Mutating a minibinder against an ANTAR domain-containing protein

A phenylalanine stands out on this target's helical face, with three binder side chains gathered around it. The target is an ANTAR domain-containing protein from Actinomycetes, possibly a single domain of it, and the binder has 66 residues in two helices.

Target sequence: MESTFEAVRAEALFASTLQMSQSPADADVRAAVTMTLRGIGVQGCVARVATEFGDHPETASPRMHWALRMIHHAYAESCTPEVFNAPRAALA

Starting binder: MEEEEEEEEEEEEEEEEEKDYYRNKMKLIKKALKRMEKKGADSDSIEWVKKWIKTSEKVFHLLVNS

Folding the sequences together gives this model.
Amino acid sequence: MESTFEAVRAEALFASTLQMSQSPADADVRAAVTMTLRGIGVQGCVARVATEFGDHPETASPRMHWALRMIHHAYAESCTPEVFNAPRAALA
Amino acid sequence: MEEEEEEEEEEEEEEEEEKDYYRNKMKLIKKALKRMEKKGADSDSIEWVKKWIKTSEKVFHLLVNS
Repeated sequence: MESTFEAVRAEALFASTLQMSQSPADADVRAAVTMTLRGIGVQGCVARVATEFGDHPETASPRMHWALRMIHHAYAESCTPEVFNAPRAALA
Repeated sequence: MEEEEEEEEEEEEEEEEEKDYYRNKMKLIKKALKRMEKKGADSDSIEWVKKWIKTSEKVFHLLVNS
């Protein structure tokens, strides 16, 4: 079961401008999450994810799997906390 | 009294924004799922979106109870 923080971060990475082919480093992934959340907010990220799944599920599915894997890697080990109020914490 | 009114107004606006966020999120995700089902999207994508809905409802319920 993925954590709430993991889901919000994956949605933000999904909505970002990073490309799967770039093989981004962990620092690049974390920066993209922060910049995207600052730019369009959690609501904007969700809207982009929903649109892509509705329009292009074949493309959206592998991108979301990629995003979850990258978030797992970039926030690994120290990112399995018991955290509540994820929307507010994700924006911090 | 005026300070108390201002704080209540801001709290109500923040609660309205959070409710609107979850309401919109659930609406958008469920709409996307229906479109995917109509198109005959692959089962992995459909399963993921169904889980996404379930997880989002759980988070919303926790926020309401906190």

The binder's M36, W48 and V49 surround that phenylalanine, F53, while its first helix runs along the target from V42 to P57. All structures and outcomes here come from computation, not from an assay. Each candidate is made from, and compared with, the best design so far, the parent sequence.

1. Y21F/Y22W/V59T changes two first-helix tyrosines and a second-helix valine. Y21 rests on target V42 and Q43, Y22 has no steady partner, and V59 grazes target T4. The predicted effect on binding is neutral, so the parent stays. F21 keeps the same neighbours, W22 reaches T4, and T59 makes no lasting contact. The hydroxyl at 21 seems dispensable in this setting.

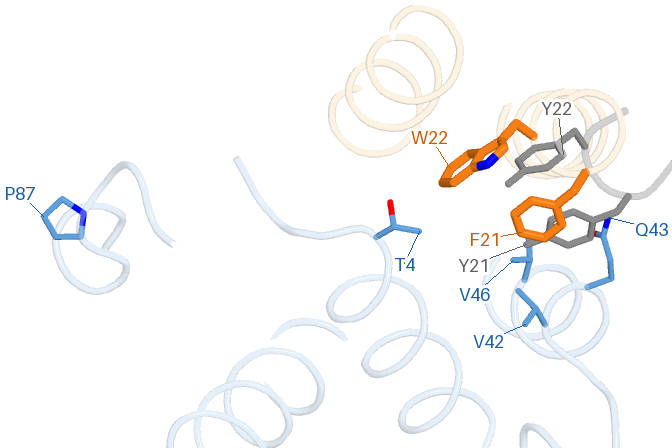
Y21F/Y22W, with old side chains gray, new ones orange, and target residues, including T4, V42 and Q43, blue. These views use one predicted model apiece and draw its polar contacts as dashes; the text counts only contacts that most of the models share.

2. In E6M/D20A/W52F, the main contact at stake is W52, on the second helix, which hydrogen-bonds to target E11 and lies against V46 and V49. On the first helix, D20 brushes target Q43 and E6 is free. Affinity will probably increase, and this becomes the parent sequence. M6 and A20 hold no contact and F52 only skims E11, but binder Y21 gains target T4 and E11, and binder I29 gains A50. A smaller ring may let the first helix settle closer, though no mutation is tested alone.

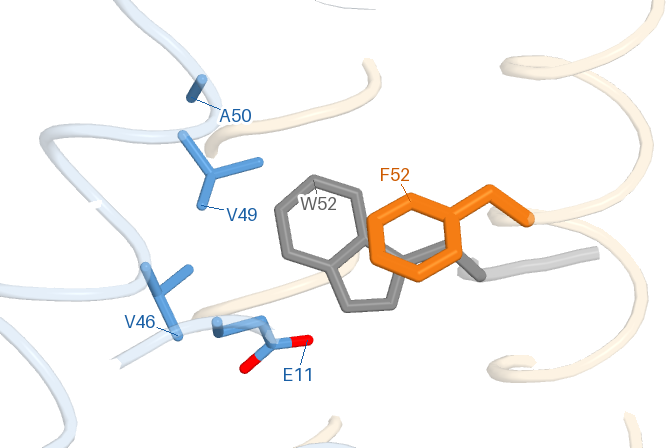
W52F with target E11, V46, V49 and A50.

3. T55R replaces a second-helix threonine that has no stable hold on the target. Its modelled affinity comes out even with the parent's, and it is not kept. The arginine finds no partner either, which probably explains the indifference.

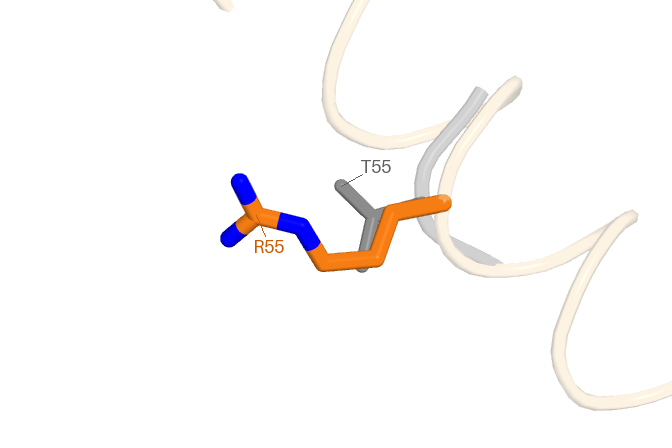
T55R, with no target residue near enough to draw.

4. Y21D removes a ring that now lies among target T4, V8, E11, V42 and V46 and hydrogen-bonds to E11. The computed effect on binding is severely detrimental. The candidate cannot be placed reliably on the target. Aspartate is presumably too short and polar to cover the valines, and it would bring negative charge toward E11.

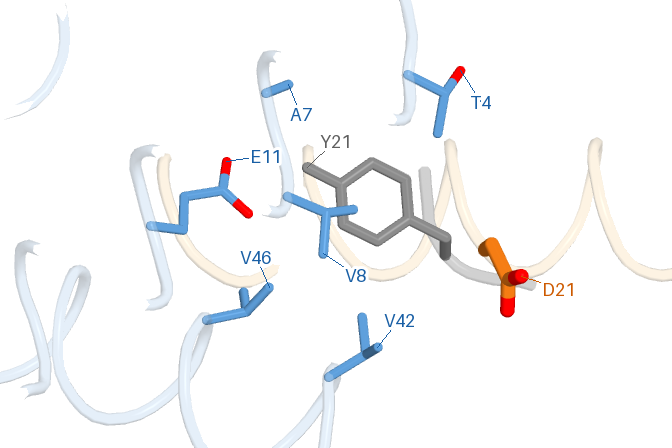
Y21D laid onto the parent's pose, with target T4, V8, E11, V42 and V46.

5. Y21D/Y22L repeats that mutation and also replaces Y22, which now leans on target T4 and hydrogen-bonds to it. Affinity is expected to fall steeply, and again no dependable pose emerges. Leucine does not compensate, and the aspartate could account for the loss by itself.

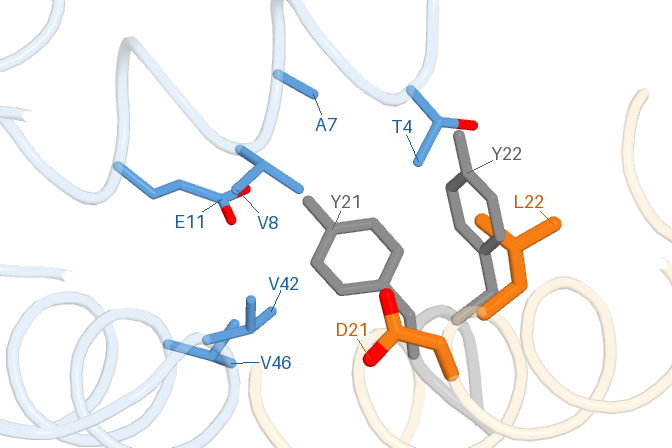
Y21D/Y22L laid onto the parent's pose, near target T4, V8 and E11.

6. Y22I/A32W/M36I alters three first-helix contacts: Y22 on target T4, A32 on A50, and M36 on F53 and P57. Predicted affinity comes out far behind the parent's, with no trustworthy placement. I suspect tryptophan cannot fit where two alanines meet, but the lost tyrosine or the stiffer, branched residue at 36 could matter as much.

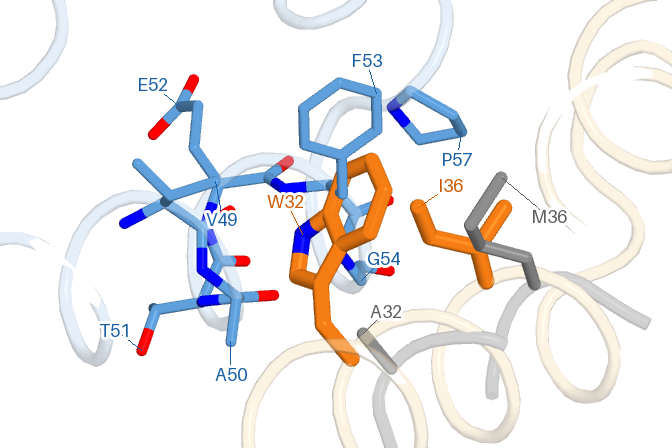
A32W/M36I laid onto the parent's pose, with target A50, F53 and P57.

7. K25R/L28F changes the middle of the first helix, where K25 forms a salt bridge with target E11 and lies across V46, and L28 covers V46 and A47. The modelled effect on binding is strongly unfavorable, and the pose is uncertain. Both replacements are bulkier and may crowd V46, though their effects cannot be separated.

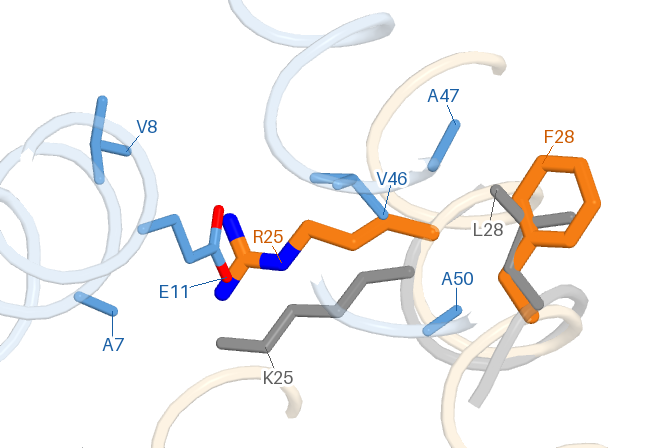
K25R/L28F with target E11, V46 and A47.

8. F52E swaps the second-helix ring that skims target E11 for a glutamate. Affinity is predicted to rise sharply, making this the parent sequence. The contacts do not explain it: E52 sits close to E11, where like charges ought to repel. Shedding aromatic bulk would fit the progression from tryptophan through phenylalanine to glutamate, and binder K25 might offset the charge, but both ideas are conjecture.

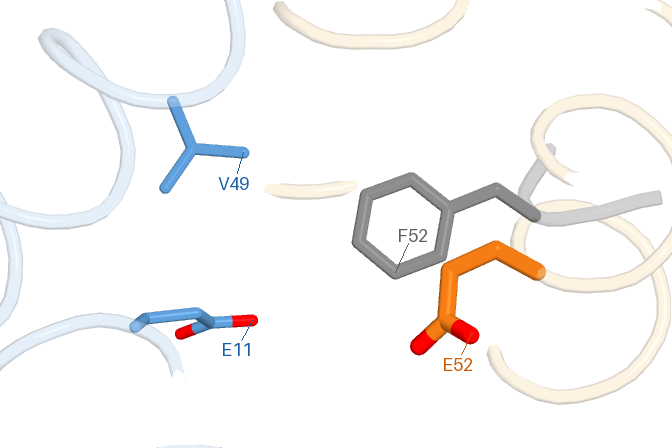
F52E beside target E11 and V49.

9. L63F enlarges a leucine near the end of the second helix that makes no regular contact with the target. Computed affinity falls far behind the parent's. The phenylalanine has no steady contact either, so the interface offers no explanation.

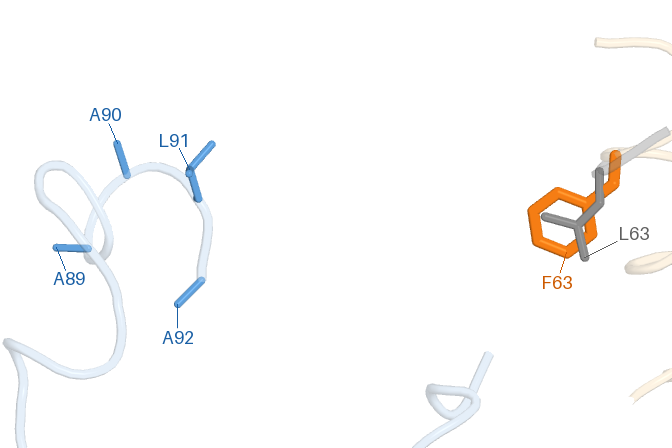
L63F with target A89, A90, L91 and A92.

10. E14A/D42E changes two peripheral acids: first-helix E14 brushes target R88, and D42, in the loop, brushes target E58. The predicted effect on binding is neutral, and the parent stands. A14 still grazes R88, E42 has no fixed partner, and binder S45 loses its hydrogen bond to the target's P57 backbone. These contacts appear to count for little, unless opposing effects cancel.

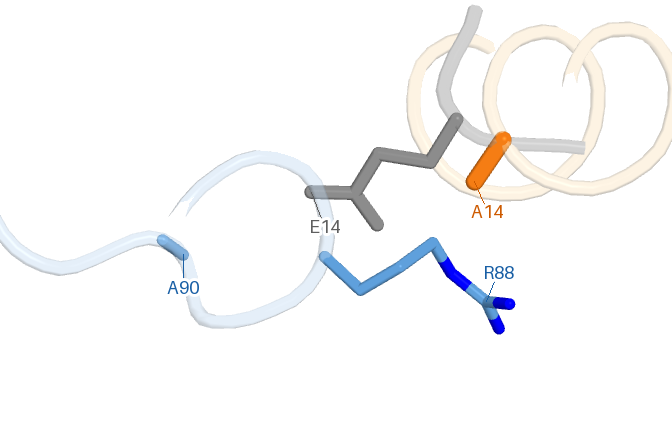
E14A with target R88 and A90.

11. S45P/W48Y acts early in the second helix, where S45 makes that bond to P57 and W48 lies against target F53, M64 and H65. Affinity will probably increase, and both mutations are carried forward. P45 trades the hydrogen bond for packing against target F53, P57 and S61, while Y48 keeps F53 and M64. Proline often suits a helix's first turn and may fill out this nonpolar patch, but either mutation could be responsible.

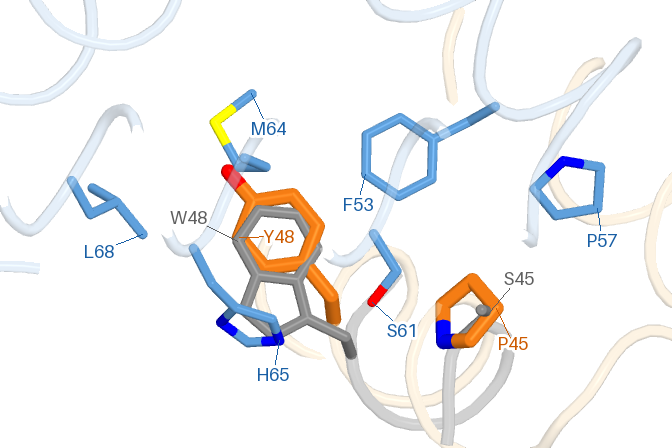
S45P/W48Y with target F53, P57, S61, M64 and H65.

12. N24F/D42G replaces first-helix N24, hydrogen-bonded to target Q43, and the loop's D42, now unpartnered. Modelled affinity comes out level with the parent's, so neither is adopted. F24 rests on target Q43 and V46, and G42 just reaches E58. Added packing may repay the lost hydrogen bond.

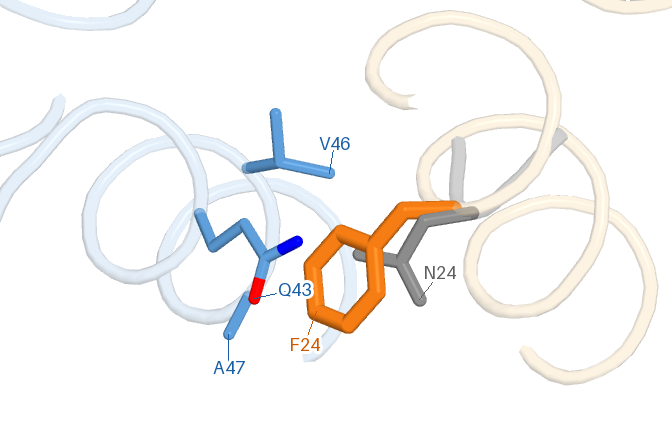
N24F, the old binder laid onto the new pose, with target Q43, V46 and A47.

13. I29L/M36L/P45R changes I29, now only grazing target A50, along with M36 and P45, which meet target F53 and P57 from opposite helices. The computed effect on binding is highly detrimental, leaving no credible pose. A long, charged arginine in that nonpolar cluster is a plausible cause, although the two leucines may contribute.

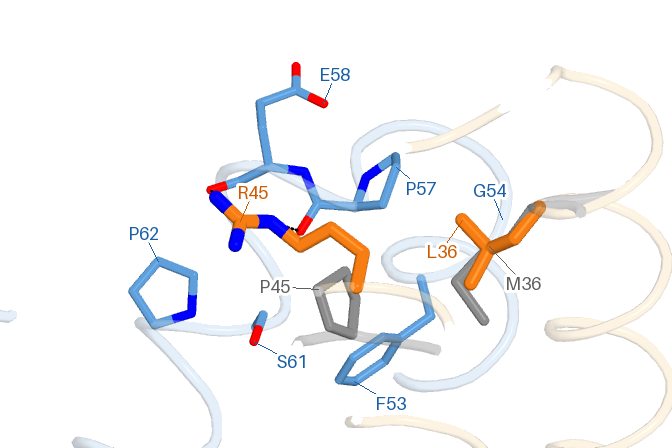
M36L/P45R with target F53, P57, E58 and S61.

14. E18D/L28M makes two conservative first-helix swaps, at E18, hydrogen-bonded to target T4, and L28, over V46 and A47. Affinity is expected to decrease. D18 leaves T4 for a salt bridge with target R88, M28 keeps the leucine's neighbours, and binder N24 loses its bond to Q43. The new bridge perhaps fails to repay two hydrogen bonds, or methionine may fit less snugly.

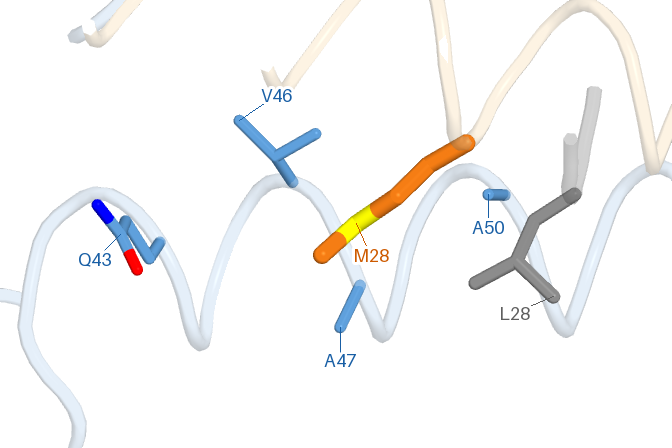
L28M with target Q43, V46, A47 and A50.

15. Y22A cuts back the tyrosine that covers and hydrogen-bonds to target T4. Predicted affinity comes out far behind the parent's. Alanine loses touch with the target, and firmer packing of binder I29 on A50 does not make up for it. This lone mutation suggests that the T4 contact, absent for Y22 at the start, has become important.

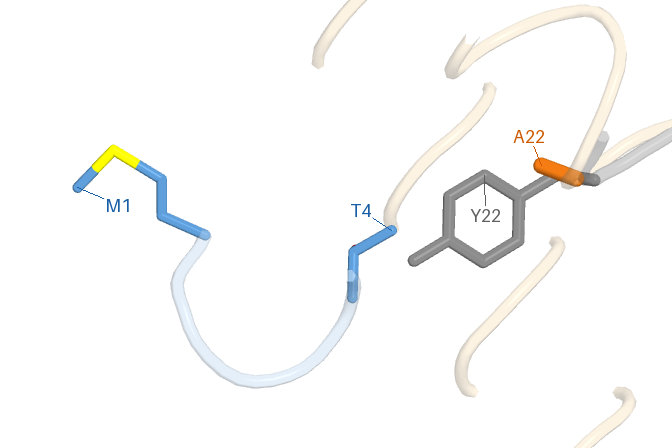
Y22A with target M1 and T4.

16. M1P/K34R/R35K involves just one contact residue, first-helix R35, which lies over target G54 and pairs with D55. The modelled effect on binding is neutral, and the parent is retained. K35 preserves both interactions, while P1 and R34 stay unengaged. Either positive side chain seems to serve D55.

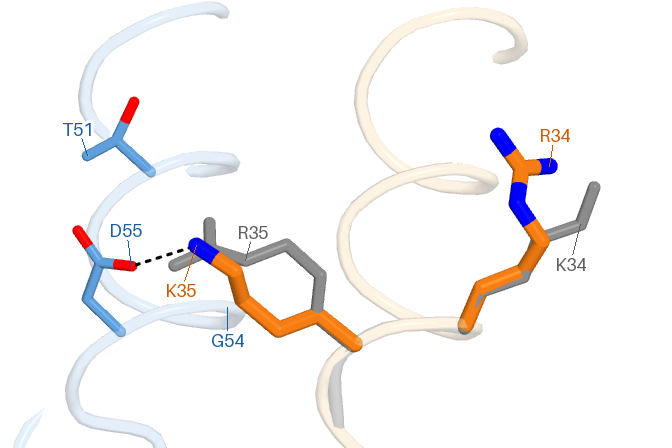
K34R/R35K with target T51, G54 and D55.

17. Y48F/T55Y changes the second helix, where Y48 sits against target F53 and M64 and T55 now brushes target M1. Affinity will probably stay put, and the parent remains. F48 keeps both partners, and Y55 only skims target M1 and E2. The ring at 48 apparently matters more than its hydroxyl.

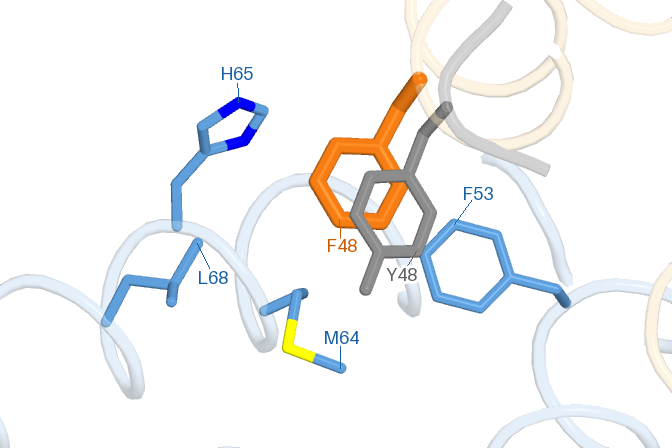
Y48F with target F53, M64, H65 and L68.

The best design is candidate 11, which carries E6M/D20A/S45P/W48Y/W52E and is predicted to bind far better than the start, with a confidently modelled interface.

Final binder: MEEEEMEEEEEEEEEEEEKAYYRNKMKLIKKALKRMEKKGADSDPIEYVKKEIKTSEKVFHLLVNS

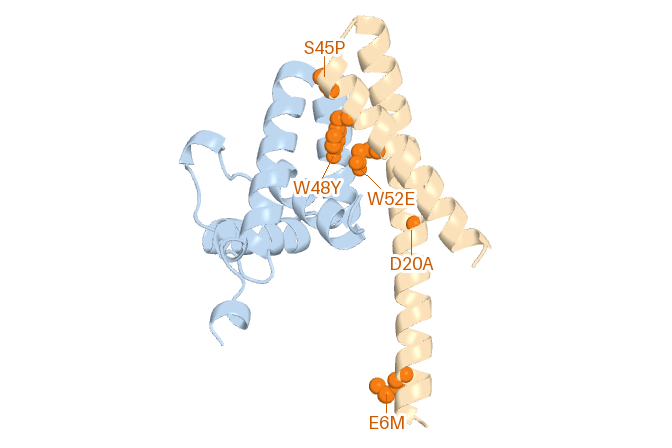
The final complex, with the target pale blue, the binder pale orange, and side chains that differ from the start as orange spheres.

The predictions favor a binder anchored at both ends of the site. At one end, they call for an aromatic ring at binder 21 over target V8, V42 and V46, and a tyrosine at 22 against T4. At the other, they favor nonpolar cover for target F53 and P57 from binder M36, P45 and V49, with tyrosine or phenylalanine at 48. In between, the best model keeps binder K25 paired with target E11, L28 on V46 and A47, and a small A32 opposite A50. Arginine or lysine at 35 suits target D55, and glutamate is preferred to a ring at 52, despite the nearby E11.

The predictions argue most directly against aspartate at 21, alanine at 22 and, for reasons unclear, phenylalanine at 63. Extra bulk at 25, 28 or 32, branched replacements for M36, arginine at 45 and a shorter acid at 18 also look unfavorable, though each appears only alongside other mutations.